Interviewer: What is the target?

Designer: It is a DUF1488 family protein, possibly just one domain of it, and the binder is an antibody Fv with a heavy chain (HC) and a light chain (LC). Every structure and binding verdict here comes from computation, not from experiment.

Interviewer: The target reads: MIQTFEQTIDGQPLRFCASLGEGETKHRVIISRMDSAETLVVFDAAGLLGALKADMAPPDQLIADAIRKAVDEGLIERALDTGAIQNATL

The starting antibody, numbered sequentially along each chain, reads: VH: QVQLLESGGGLVQPGGSLRLSCAASGFIIGKFGMSWVRQAPGKGLEWVSGITEGGDETYYADSVKGRFTISRDNSKNTLYLQMNSLRAEDTAVYYCARLSIRRGPSSFIKYWGQGTLVTVSS VL: QSVLTQPPSASGTPGQRVTISCSGSSSNIGSNTVSWYQQLPGTAPKLLIYKNNQRSSGVPDRFSGSKSGTSASLAISGLQSEDEADYYCSAFDSSLNGWVFGGGTKLTVL

Computed backbone of the complex, before any changes:
């Protein structure tokens, strides 16, 4: 399950993809830069309860929610501006 | 938060040498283009030197070519400017600068350091 | 002598609009994007405008930039006393293979 989206950073439109980690595992969503495949943001479920909640959610909804949170919290910009992977909770 | 902190400035006689350092924090220096820009007292900004991400290419203003060397130590997250054969006209505040994620001619300086003063005087 | 030409000074009263010109050549502004930097008294420069007309984060929308041919312009509307600073334009120069700056414009708010 993969979703793509665009954000303009430093006046440059860049494309990103978001997918479940380790195949279709719902405990992790990974956002990467499409042109380089560089990982930018990693979302992990918070503990056992978070993992159970992720298992119950539709895969597309988990990915969409992770994208929205990454955009809203500026995690993609921070990852690109620091060069460091950003970690967040689903 | 991105921060740049220059050091190594001071008083030196003409013909002398200095090595400036720029300690970077809040970002991984090797993933960005970097520059040095100087400003003589009461004067404007002058671009001095640049280095590409990864360190493949270096660039110099004609006024410093052959005398100044830009370099980077990624393990220390630090940029350097080796200044040799110093002249009175090299007297300036030297700023460390981190470039945007844009590459090449369309890049711009996104972050500036505080500056370090170099005085070349007899 | 700077490669890019700016007026050495500009002035206005609070609330007015002021423009600062930056004149270059085909090897710099004519071929490449323009950035603008603000330097408040006693401080390091900071990015104001990039890619000709894009505001840096936190820059009020009363600052705007434009480019036409080999010239660029910075406009400040609704002038305020904190806008009193030095302003520099910059661009890559293909013939020099490096970045060039204007000589700077000291803006005074009367």
């Amino acid at each position: 399950m993969i979703q793509t989206f665009e954000q303009t950073i430093d006046g440059q439109p860049l494309r990103f993809c978001a997918s479940l980690g380790e195949g279709e595992t719902k405990h992790r969503v990974i956002i990467s830069r499409m042109d380089s495949a560089e990982t930018l943001v990693v979302f992990d479920a918070a503990g056992l309860l978070g993992a159970l909640k992720a298992d119950m959610a539709p895969p597309d909804q988990l990915i969409a929610d992770a994208i929205r949170k990454a955009v809203d919290e500026g995690l993609i910009e921070r990852a690109l501006d620091t060069g460091a992977i950003q970690n967040a909770t689903l | 938060q991105v921060q740049l902190l220059e050091s190594g400035g001071g008083l030196v006689q003409p013909g002398g040498s200095l090595r400036l350092s720029c300690a970077a924090s809040g970002f991984i220096i090797g993933k960005f283009g970097m520059s040095w820009v100087r400003q003589a007292p009461g004067k404007g900004l002058e671009w001095v030197s640049g280095i590409t991400e990864g360190g493949d290419e270096t660039y110099y203003a004609d006024s410093v070519k052959g005398r100044f060397t830009i370099s980077r130590d990624n393990s220390k997250n630090t940029l350097y400017l080796q200044m040799n054969s110093l002249r009175a006209e090299d007297t300036a505040v030297y700023y460390c600068a981190r470039l945007s994620i844009r590459r090449g001619p369309s890049s711009f300086i996104k972050y500036w350091g505080q500056g370090t003063l170099v005085t070349v005087s007899s | 002598q700077s490669v890019l030409t700016q007026p050495p000074s500009a002035s206005g009263t609070p609330g007015q609009r002021v423009t600062i010109s930056c004149s270059g050549s085909s090897s710099n502004i004519g071929s490449n994007t323009v950035s603008w930097y603000q330097q408040l008294p006693g401080t390091a420069p900071k990015l104001l405008i990039y890619k000709n007309n894009q505001r840096s984060s936190g820059v009020p929308d009363r600052f705007s930039g434009s480019k036409s041919g080999t010239s660029a312009s910075l406009a400040i509307s609704g002038l305020q006393s904190e806008d009193e600073a030095d302003y520099y334009c910059s661009a890559f120069d293909s013939s020099l293979n490096g970045w060039v700056f204007g000589g700077g414009t000291k803006l005074t708010v009367l």

Where is the site?

Designer: It spans a strand and loop around the target's Ile9, Asp10 and Gly11, a helix end at Leu80, Asp81 and Thr82, and the loop residues Gly83 and Glu38. CDR-H1 and CDR-H3 make most of the contacts. Each mutant is built on the best design so far, the reference, and compared with it.

Interviewer: What happens with HC Gly26Tyr and Lys31Tyr?

Designer: The mutant scores far below the reference. In CDR-H1, Gly26 grazes the target's Thr82, while Lys31 forms a salt bridge with Glu38, lies against Gly83 and hydrogen-bonds to its backbone. The mutant has no reliable pose. Losing the positive charge may matter, but so may the added bulk at 26.

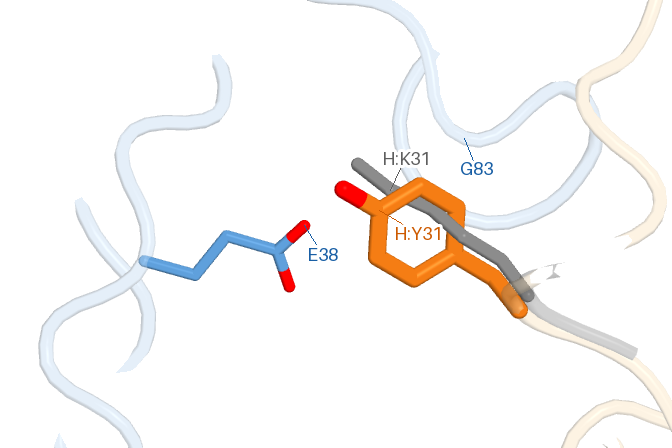
HC Lys31Tyr overlaid on the reference pose near Glu38 and Gly83, with the old side chain gray, the new one orange and target residues blue. Throughout, dashed lines are the polar contacts of just the one model drawn; the description keeps to bonds found in a majority of the models.

Interviewer: And HC Gly30Ile, Thr52Ser and Arg103Asp?

Designer: Predicted affinity is higher, so this becomes the reference. Only position 103, in CDR-H3, gains a contact, with aspartate resting against the target's Gln12. LC Lys51 picks up a hydrogen bond to the Asp10 backbone, while HC Ile101 and Arg102 lose contacts with Asp10. The loop seems to resettle, though no single swap can take the credit.

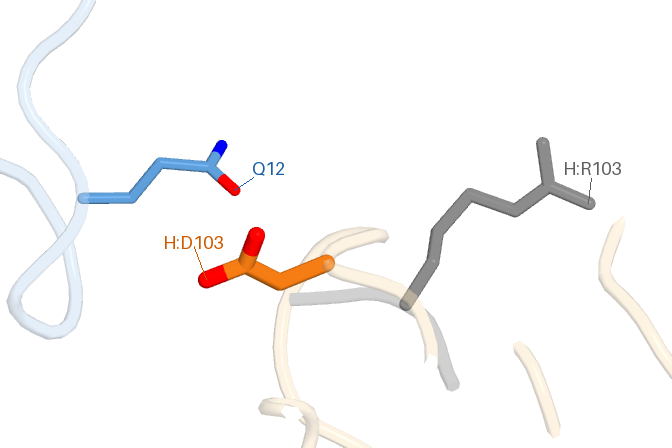
HC Arg103Asp beside the target's Gln12.

Interviewer: What about HC Ile101Phe, Asp103Phe and Phe108Lys?

Designer: The modelled interface deteriorates sharply, and no dependable pose emerges. In the reference, these CDR-H3 residues all meet the target: Ile101 at Ile9 and Leu80, Asp103 at Gln12, and Phe108 at Asp10. The new rings may not fit, and lysine may be a poor substitute for a broad aromatic surface, even beside an acid.

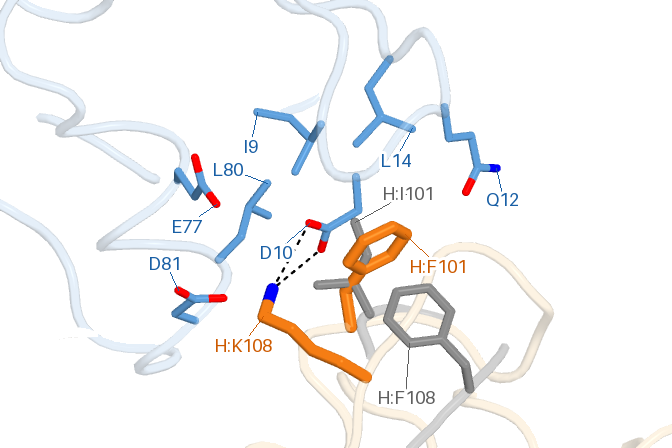
HC Ile101Phe and Phe108Lys with target residues including Ile9, Asp10 and Leu80.

Interviewer: How do HC Ser106Asn and Ser107Glu fare?

Designer: They outperform the reference in silico and are carried forward. Neither CDR-H3 position touches the target steadily, before or after, and LC Lys51 loses its hydrogen bond to the Gly11 backbone. The contacts don't explain the gain.

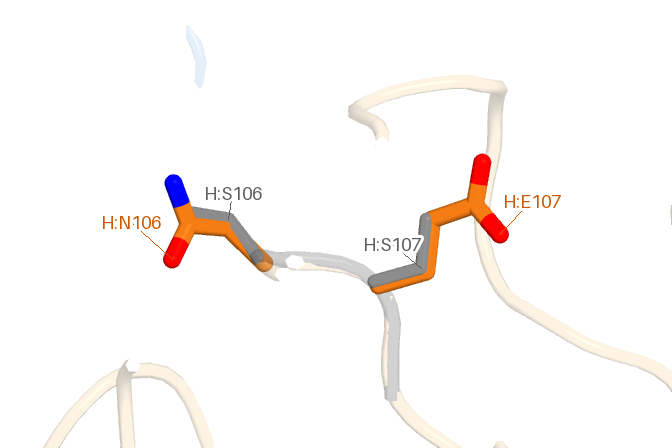
HC Ser106Asn and Ser107Glu, with no target residue close enough to draw.

Interviewer: Then HC Glu53Ser with Gly104Ser?

Designer: By the model, that mutant is much less likely to bind. Position 53 in CDR-H2 and position 104 in CDR-H3 have no lasting target contact in either design, so the cause is unclear.

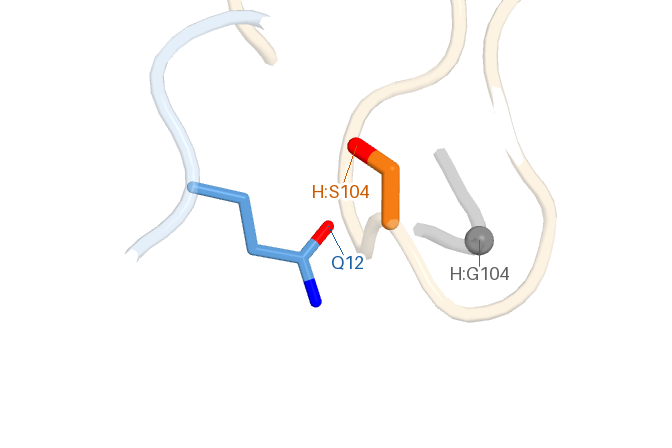
HC Gly104Ser near the target's Gln12, with the reference overlaid on the mutant's pose.

Interviewer: What comes of HC Gly55Glu and Asp56Gly with LC Phe92Lys?

Designer: This one scores below the reference. These CDR-H2 and CDR-L3 positions stay out of steady contact, yet HC Ile101 comes away from the target's Ile9 and Leu80, and LC Lys51 shifts its backbone hydrogen bond from Asp10 to Gly11. An indirect loss of hydrophobic packing could account for the drop.

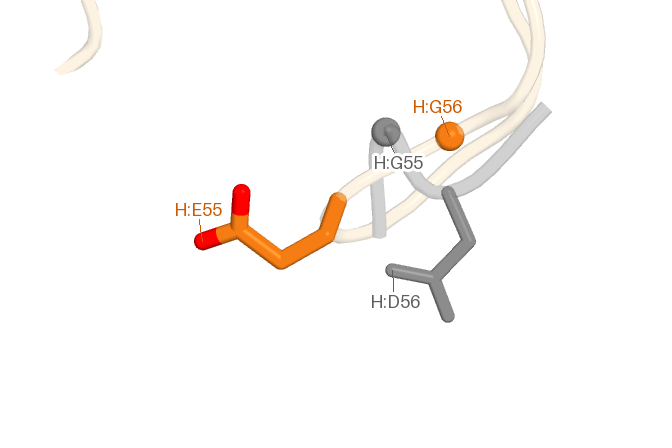
HC Gly55Glu and Asp56Gly, with no target residue within drawing range.

Interviewer: And HC Gly26Val, Lys31Ile and Tyr111Asn?

Designer: Predicted affinity is far lower, with no trustworthy pose. Valine adds bulk near the target's Thr82, and isoleucine cannot reproduce Lys31's salt bridge to Glu38. Tyr111, in CDR-H3, lies against Asp81 and hydrogen-bonds to it, and asparagine is probably too short to do the same.

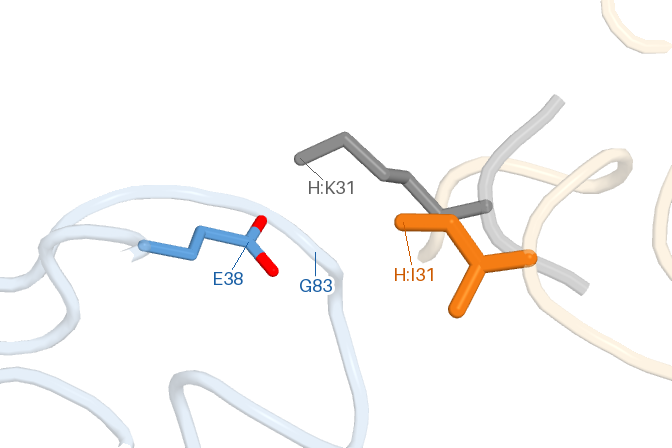
HC Lys31Ile with the target's Glu38 and Gly83.

Interviewer: What about HC Gly26Ser, Asp103Gly and Tyr111Thr?

Designer: The mutant underperforms badly in silico, and its placement is uncertain. Serine is a small addition near the target's Thr82, but glycine removes the side chain that meets Gln12. Threonine keeps a hydroxyl at 111 without tyrosine's reach toward Asp81. Any of these could contribute.

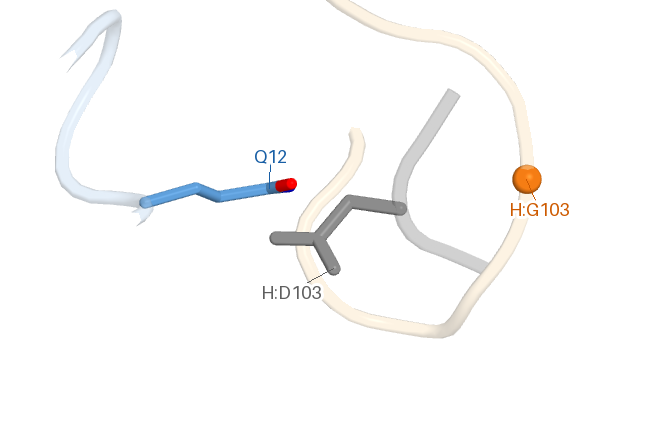
HC Asp103Gly next to the target's Gln12.

Interviewer: How does the model treat HC Phe27Ser and Asp103Thr?

Designer: It scores them far below the reference. Phe27 in CDR-H1 sits against the target's Thr82, whereas serine only brushes Asp81 and Thr82. Threonine at 103 still meets Gln12, and LC Lys51 gains a hydrogen bond there, but HC Lys110 stops packing against Asp10. I suspect the missing ring, though the swaps aren't separated.

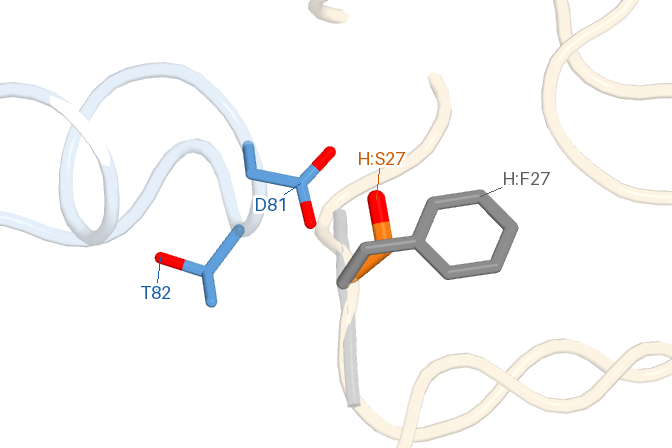
HC Phe27Ser with the target's Asp81 and Thr82.

Interviewer: And HC Gly55Glu and Gly104Ser with LC Trp99Tyr?

Designer: The modelled interface improves, making this the new reference. None of these positions, including LC 99 in CDR-L3, holds a steady target contact before or after, so the contacts offer no reason. Both HC swaps also appear in earlier mutants that underperform, which shows how little a combined result says about one swap.

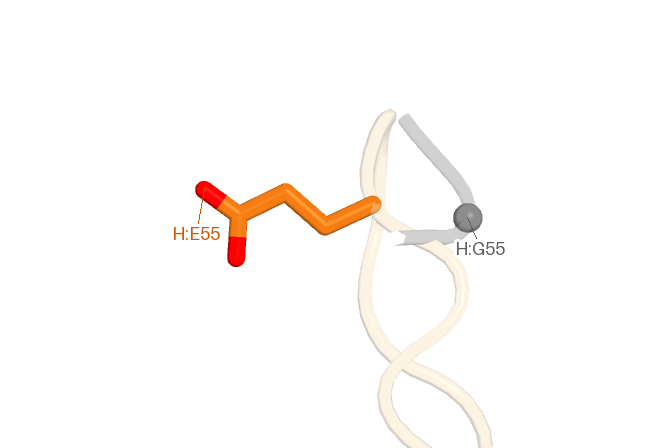
HC Gly55Glu, with no target residue near enough to show.

Interviewer: What do HC Ser100Asn and Tyr111Phe do?

Designer: They make binding much less likely, by the model, which finds no convincing pose. Ser100 in CDR-H3 fits against the target's Asp10, where asparagine may be too large. Phenylalanine keeps the ring at 111 but lacks the hydroxyl that presumably bonds to Asp81.

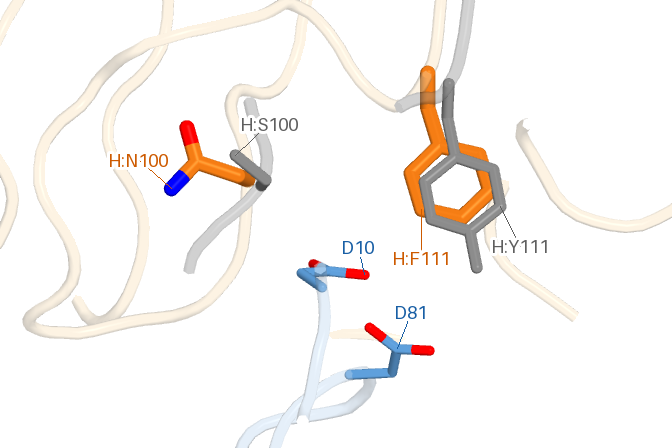
HC Ser100Asn and Tyr111Phe with the target's Asp10 and Asp81.

Interviewer: And HC Phe27Asn, Ser100Asn and Asp103Glu?

Designer: Predicted affinity falls a long way, and the pose is unresolved. The ring against the target's Thr82 goes, while the side chains at Asp10 and Gln12 both grow. Keeping Tyr111 is evidently not enough for this combination.

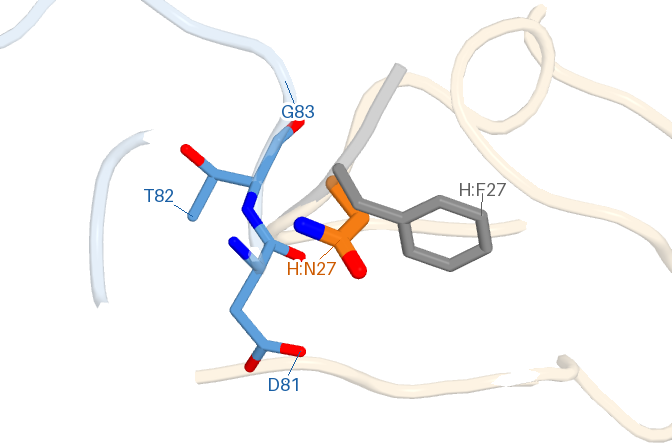
HC Phe27Asn overlaid on the reference pose by the target's Asp81, Thr82 and Gly83.

Interviewer: How about HC Ser100Arg, Phe108Leu and Tyr111Phe?

Designer: That mutant scores far below the reference and has no credible pose. Ser100 and Phe108 both lie against the target's Asp10. Arginine offers a complementary charge but may not fit, leucine offers less surface than the ring, and the hydroxyl near Asp81 is gone again.

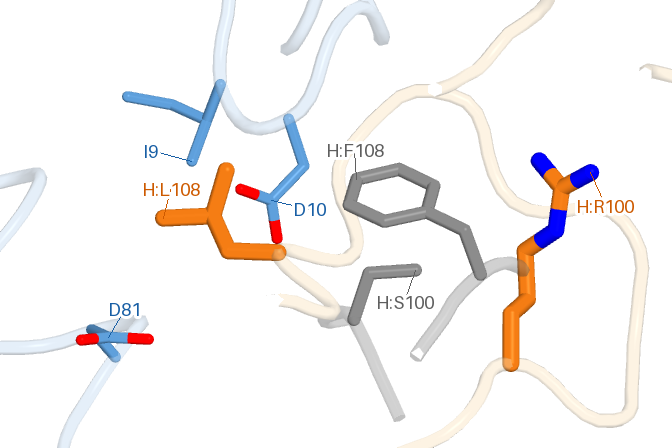
HC Phe108Leu and Ser100Arg overlaid on the reference pose near the target's Ile9, Asp10 and Asp81.

Interviewer: What happens with HC Arg98Thr, Lys110Ser and Tyr111Phe?

Designer: The modelled interface deteriorates severely, leaving no reliable placement. In the reference's CDR-H3, Arg98 forms a salt bridge with the target's Asp81 and hydrogen-bonds to its backbone, Lys110 pairs with both Asp10 and Asp81, and Tyr111 bonds to Asp81. The swaps probably leave these acids without partners.

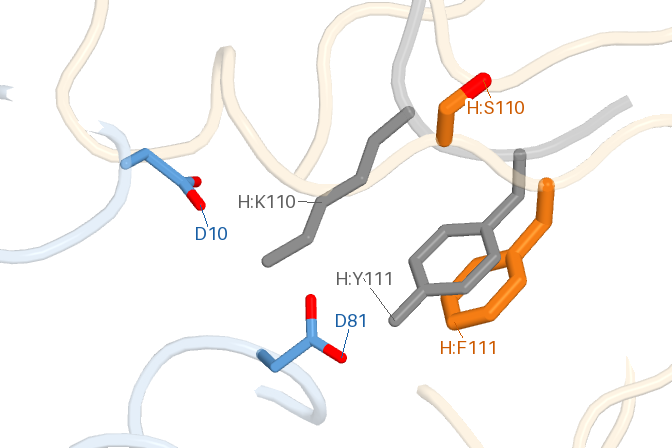
HC Tyr111Phe and Lys110Ser overlaid on the reference pose with the target's Asp10 and Asp81.

Interviewer: And HC Lys31Glu, Ser100Thr and Asp103Glu?

Designer: It underperforms by a wide margin in silico, with no settled pose. Glutamate at 31 would put a negative charge where lysine pairs with the target's Glu38, suggesting repulsion. Threonine adds a methyl beside Asp10, and glutamate lengthens the side chain at Gln12, so the blame may be shared.

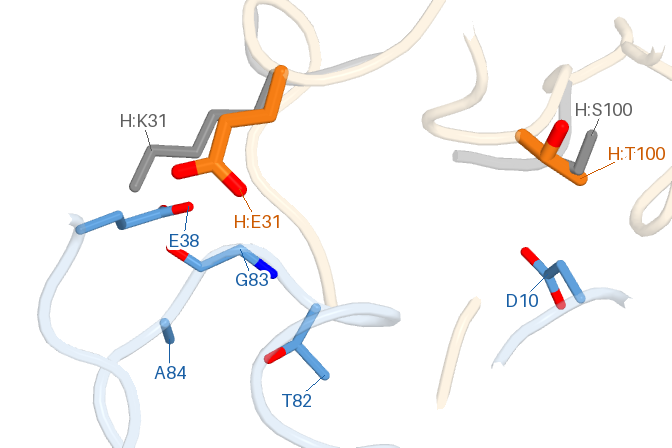
HC Lys31Glu and Ser100Thr overlaid on the reference pose, with target residues including Asp10, Glu38 and Gly83.

Interviewer: Which design comes out best overall?

Designer: The one carrying HC Gly30Ile, Thr52Ser, Gly55Glu, Arg103Asp, Gly104Ser, Ser106Asn and Ser107Glu, plus LC Trp99Tyr. Its predicted affinity is far higher than the start's, and its interface is confidently modelled. It reads: VH: QVQLLESGGGLVQPGGSLRLSCAASGFIIIKFGMSWVRQAPGKGLEWVSGISEGEDETYYADSVKGRFTISRDNSKNTLYLQMNSLRAEDTAVYYCARLSIRDSPNEFIKYWGQGTLVTVSS VL: QSVLTQPPSASGTPGQRVTISCSGSSSNIGSNTVSWYQQLPGTAPKLLIYKNNQRSSGVPDRFSGSKSGTSASLAISGLQSEDEADYYCSAFDSSLNGYVFGGGTKLTVL

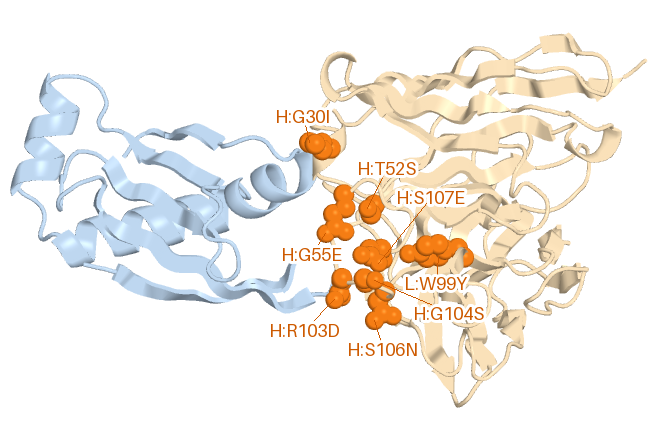
The whole final complex, target pale blue and binder pale orange, with side chains that differ from the start as orange spheres.

Interviewer: So what does this target want from a binder?

Designer: The predictions favor positive charges placed against its acids: HC Lys31 at Glu38, Arg98 at Asp81, and Lys110 between Asp10 and Asp81, with Tyr111 donating a hydrogen bond to Asp81. They favor aromatic rings at HC 27 and 32 against the helix end, where the Ile28 backbone bonds to Thr82, and isoleucine at HC 101 against Ile9 and Leu80. Around Asp10, they favor a small serine at HC 100, the rings of HC Phe108 and LC Tyr50, and LC Lys51 bonding to the backbone. Aspartate at HC 103 meets Gln12.

They argue against removing those charges or rings, enlarging HC Gly26 or Ser100, or dropping the Tyr111 hydroxyl, although these swaps are only ever seen in combination. The predicted gains all come from mutants that keep the original contact residues and change positions around them, and even such changes can lower predicted affinity.